Biochemist: The target is a GCN5-related N-acetyltransferase from Enterobacterales: MSLNENAPENALIRQATIEDVPRILELHFAGLQETNSCSADSSLDADLYQFAQHYQRDDARFVVAVSRQEIIVGMGAVVSVAADHYEIKRMRVASHCRRQGIAQQILDELLTFATRHHPLWDILLDSSQTQTAAHRLYENNGFVCYGEALIGGDIPSYLFRRPGLSSTAQ

The starting antibody Fv is: VH: QVQLVQSGAEVKKPGASVKVSCKASGYTFTEHHMNWVRQAPGQGLEWMGNIIPAVGITNYNEKFKNRVTMTRDTSTSTVYMELSSLRSEDTAVYYCARIYNSAFDYWGQGTLVTVSS VL: DIVMTQSPDSLAVSLGERATINCKSSQSLYNIKERKNLLTWYQQKPGQPPKLLIYWASTRASGVPDRFSGSGSGTDFTLTISSLQAEDVAVYYCQNTGSRTLTFGGGTKVEIK

Where do they meet?

Structural biologist: The heavy chain covers the target's Phe29 helix, the Asn36–Asp41 loop and the helix from Ser42 to Tyr49. The light chain reaches that loop, Asp126 and the stretch around Ile151 and Asp154. Antibody residues carry H: or L: and are numbered sequentially along each chain; unprefixed residues are the target's. All structures and outcomes here are computed predictions, not measurements.

Biochemist: What does H:N59A + L:G98E do?

Structural biologist: H:Asn59 grazes Cys38, and L:Gly98 lies lightly against Gly152, Gly153 and Asp154. The ranking is essentially unchanged, so neither mutation is kept. The alanine has no steady partner, while the glutamate meets both glycines and hydrogen-bonds to the Gly153 backbone. New polar contacts need not be a net gain.

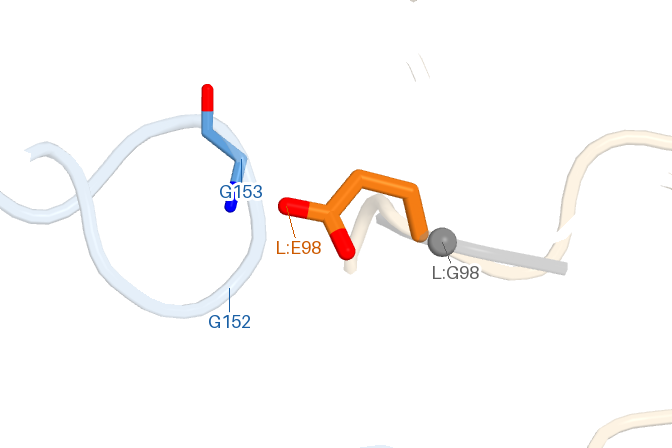
L:G98E near Gly152 and Gly153, with the old side chain gray, the new one orange and target residues blue. The close-ups each come from a single predicted structure, whose polar contacts are dashed; only those that persist from model to model count as bonds in the text.

Biochemist: And L:T97H?

Structural biologist: L:Thr97 has no consistent target contact. The variant ranks about level with the start, which stays. Histidine only brushes Asp41, probably too little to matter.

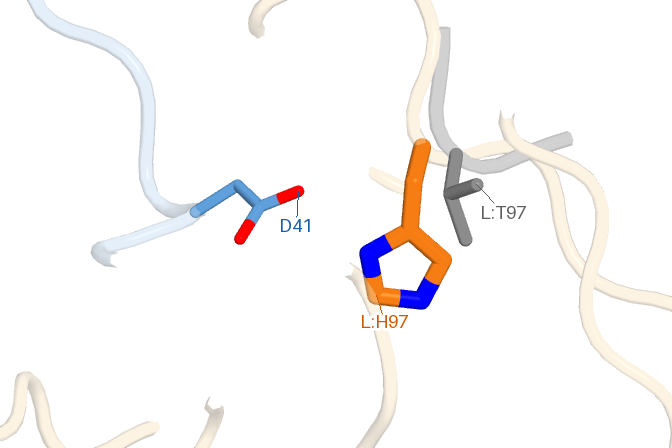
L:T97H beside Asp41.

Biochemist: What about L:S99G + L:R100E?

Structural biologist: L:Ser99 rests on Asp154, while L:Arg100 touches Asn36 and bonds to Asp154 through its backbone. This pair ranks worse and is dropped. The model cannot place the antibody reliably. Glutamate may be repelled by Asp154, or glycine may loosen the loop; the two cannot be separated.

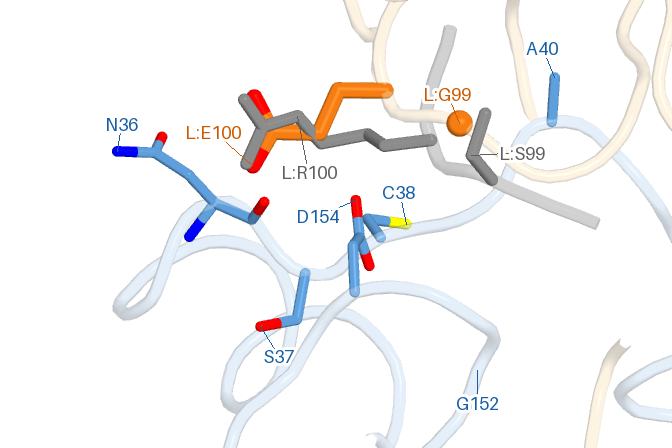
L:S99G + L:R100E among Asn36, Ser37 and Asp154.

Biochemist: How does H:E31D + L:K33I fare?

Structural biologist: H:Glu31 leans on Tyr49, and L:Lys33 lies against Ile151 while forming salt bridges with Glu87 and Asp126. The modelled interface deteriorates sharply, so the start stands. No trustworthy pose emerges. Isoleucine cannot pair with those acids, a plausible cause, though the shorter aspartate may contribute.

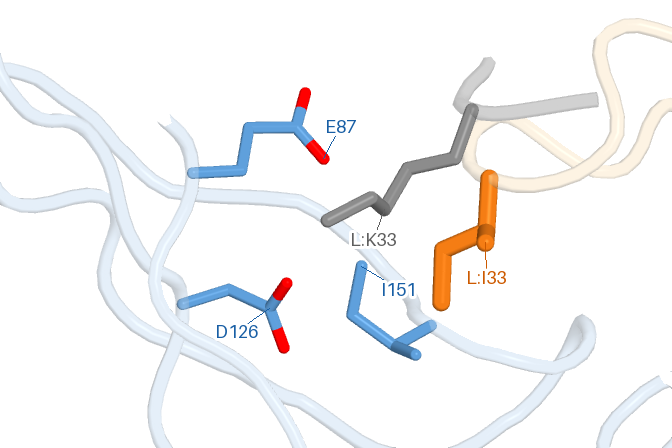
L:K33I near Glu87, Asp126 and Ile151.

Biochemist: What happens with H:I57Y?

Structural biologist: H:Ile57 contacts Phe29. This variant ranks better and becomes the best design so far. Tyrosine keeps Phe29 and extends to Ala30 and Gln33, so its broad ring probably helps by covering more of the helix face.

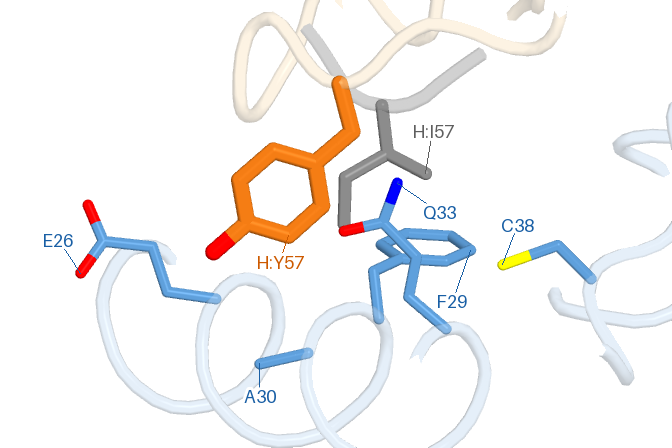
H:I57Y against Phe29, Ala30 and Gln33.

Biochemist: And the same substitution in the light chain, L:I32Y?

Structural biologist: L:Ile32 just skims Leu150. The ranking holds steady, and isoleucine stays. Tyrosine settles against Ala149, while H:Tyr100 loses its contact with Ser43, which may amount to an even trade.

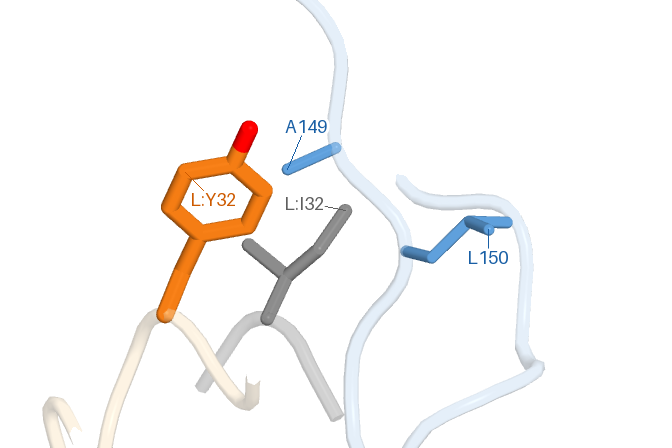
L:I32Y beside Ala149 and Leu150.

Biochemist: What about H:S102D + L:R100I?

Structural biologist: H:Ser102 hydrogen-bonds to Asp41 through both side chain and backbone. L:Arg100 lies along Asn36 and Ser37 and bonds to the Asn36 backbone. By the model, this variant is far less likely to bind, and it is discarded. Its placement is uncertain. Aspartate would put like charges together at Asp41, and isoleucine lacks arginine's hydrogen-bond donors; either could be responsible.

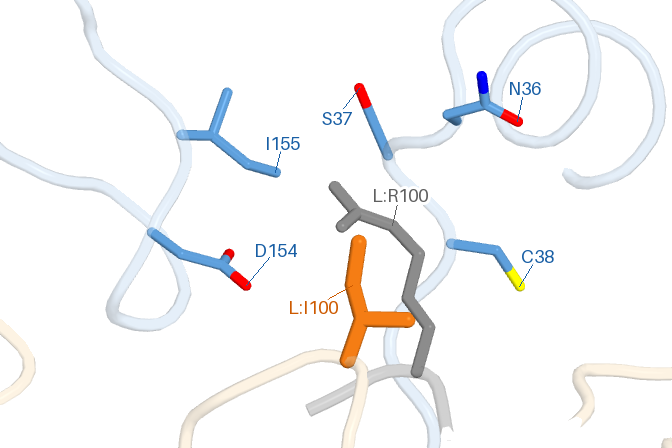
L:R100I near Asn36, Ser37 and Asp154.

Biochemist: What does L:K33R change?

Structural biologist: In the best design so far, L:Lys33 shows only its contact with Ile151. The variant ranks much the same, so lysine remains. Arginine keeps that contact and forms a salt bridge with Asp126, suggesting that either long, positive side chain fits.

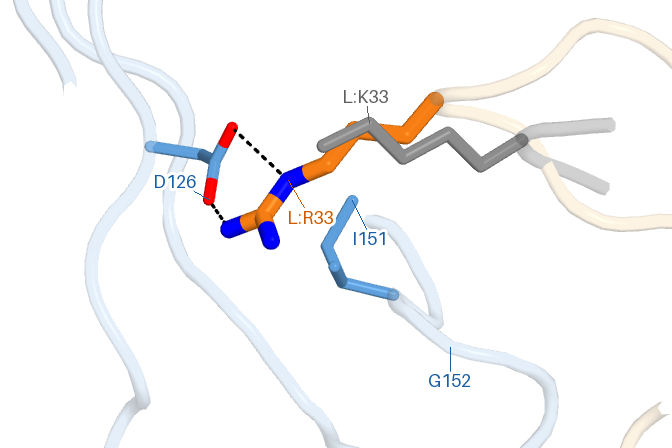
L:K33R with Asp126, Ile151 and Gly152.

Biochemist: And H:E31H + H:Y57I?

Structural biologist: H:Glu31 sits against Tyr49, and H:Tyr57 spans Phe29, Ala30 and Gln33. The modelled interface deteriorates, and neither mutation is carried forward. Histidine still meets Tyr49, but isoleucine reaches only Phe29. Undoing the earlier tyrosine gain could explain the result, leaving histidine's effect unknown.

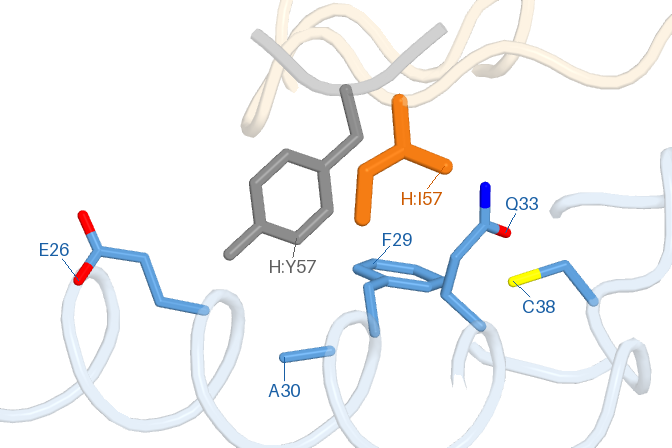
H:Y57I facing Phe29, Ala30 and Gln33.

Biochemist: How about H:Y57E?

Structural biologist: This replaces the same ring lying across Phe29, Ala30 and Gln33. It ranks worse, so tyrosine stays. Glutamate retains only Phe29 and brings negative charge near Glu26. Since uncharged isoleucine also trails tyrosine, lost coverage is the simplest shared explanation.

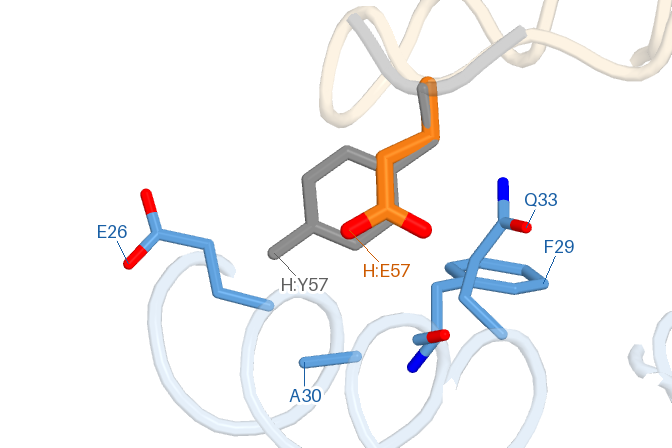
H:Y57E near Glu26, Phe29, Ala30 and Gln33.

Biochemist: What comes of H:H32Y + H:I99L?

Structural biologist: H:His32 makes glancing contact with Ser42. H:Ile99 sits against Ala40 and Asp41, and its backbone bonds to Ser42. The modelled interface improves greatly, making this the best design so far.

The new tyrosine still only grazes Ser42. Leucine keeps isoleucine's contacts and adds a backbone-to-backbone hydrogen bond with Ser42. Nearby, H:His33 switches its bond from the Ala40 backbone to that of Ser39, H:Ile52 gains Cys38, and H:Tyr100 gains Ser42. The H:Ser102 side chain lets go of Asp41, and L:Glu34 leaves Leu44. The target loop seems to seat differently, though this pair alone cannot show which mutation is responsible.

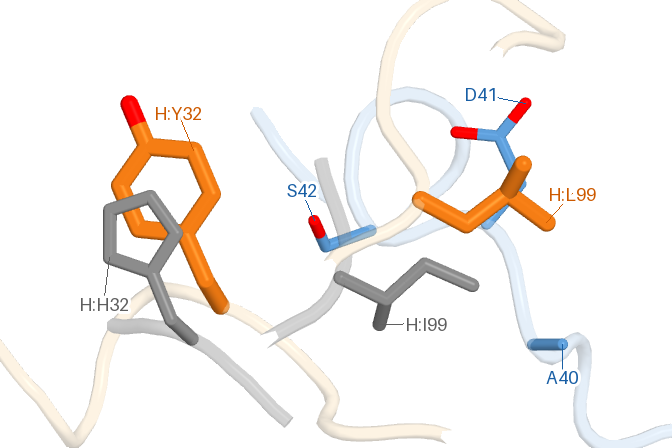
H:H32Y + H:I99L beside Ala40, Asp41 and Ser42.

Biochemist: What about H:L99V?

Structural biologist: H:Leu99 has those contacts with Ala40, Asp41 and Ser42. Valine ranks far worse, and leucine is retained. The Ala40 contact and the backbone-to-backbone bond disappear, and the surrounding changes reverse even with H:Tyr32 present. That points to position 99 as the source of the rearrangement. Valine and isoleucine both branch next to the backbone, whereas leucine branches farther out, which may let the two backbones pair.

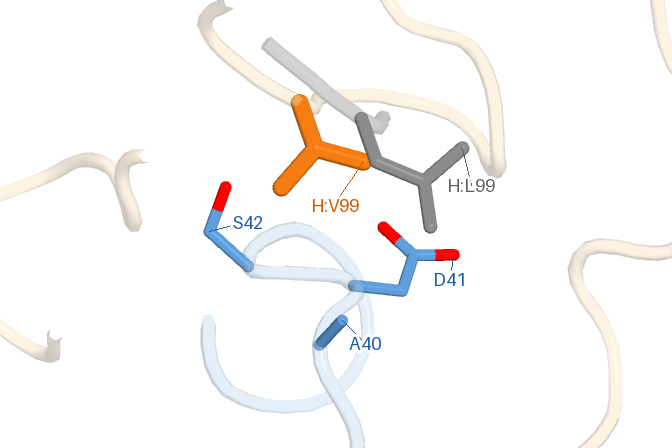
H:L99V against Ala40, Asp41 and Ser42.

Biochemist: And H:Y100D + H:S102I?

Structural biologist: H:Tyr100 covers Ser42 and Ser43, and the H:Ser102 backbone bonds to Asp41. The pair ranks far worse and is set aside. With no dependable pose, the cause is open. Aspartate replaces a ring with negative charge near Asp41, while isoleucine could crowd that same residue.

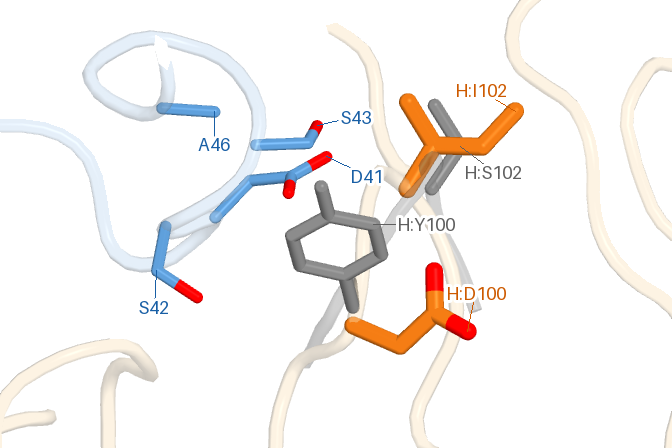
H:Y100D + H:S102I laid onto the earlier design's pose, near Asp41, Ser42, Ser43 and Ala46.

Biochemist: What does H:N50H + L:L102Y do?

Structural biologist: H:Asn50 and L:Leu102 both touch Ala40. This variant is more likely to bind, by the model, and both mutations are kept. Each new ring still meets Ala40. Histidine also lies against Ser39 and bonds to its backbone, while tyrosine bonds to Ser39 and the Ala40 backbone. L:Arg100 loses some contact with Asn36. Polar rings probably suit the loop's exposed backbone, but the credit cannot be divided.

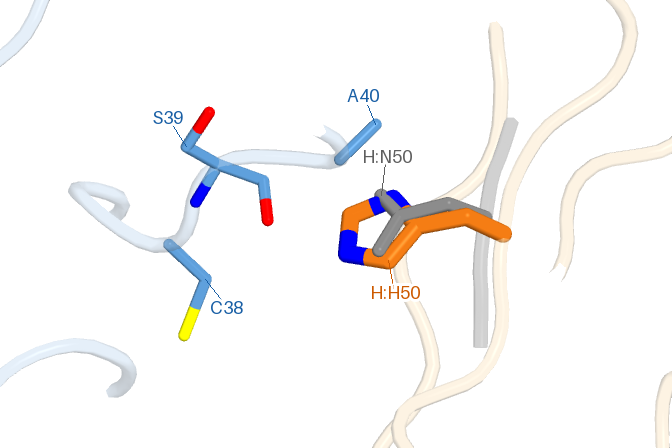
H:N50H beside Cys38, Ser39 and Ala40.

Biochemist: Which design is best overall?

Structural biologist: The one carrying H:H32Y + H:N50H + H:I57Y + H:I99L + L:L102Y. It ranks far better than the start and has a confidently predicted interface. Its sequence is: VH: QVQLVQSGAEVKKPGASVKVSCKASGYTFTEYHMNWVRQAPGQGLEWMGHIIPAVGYTNYNEKFKNRVTMTRDTSTSTVYMELSSLRSEDTAVYYCARLYNSAFDYWGQGTLVTVSS VL: DIVMTQSPDSLAVSLGERATINCKSSQSLYNIKERKNLLTWYQQKPGQPPKLLIYWASTRASGVPDRFSGSGSGTDFTLTISSLQAEDVAVYYCQNTGSRTYTFGGGTKVEIK

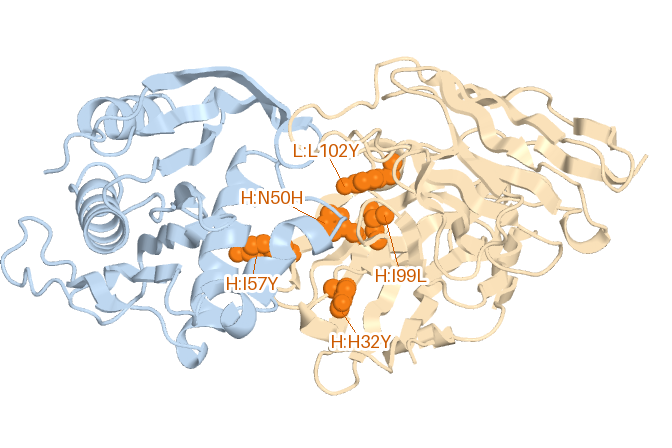
The whole final complex, with the target pale blue, the antibody pale orange and side chains that differ from the start as orange spheres.

Biochemist: So what does this target want from a binder?

Structural biologist: The predictions favor broad coverage of the Phe29 helix, with tyrosine at H:57 beside the hydrophobic H:Ile52 and H:Val55. Along Ser39–Ser43, they favor close fit and backbone hydrogen bonds. Leucine at H:99 has the clearest support, while H:His50 and L:Tyr102 are supported as a pair. H:His33 links this stretch to Phe29 and Tyr49.

They also favor keeping a long positive side chain at L:33 near Asp126, arginine at L:100 near Asp154, and H:Tyr100 and the small H:Ser102 around Asp41–Ser43, although the losses at these positions all come from paired mutations.

They argue against valine or isoleucine at H:99, giving up the ring at H:57 and, more tentatively, placing acids near Asp41 or Asp154. Extra contacts from L:32, L:97 or L:98 bring no evident predicted benefit.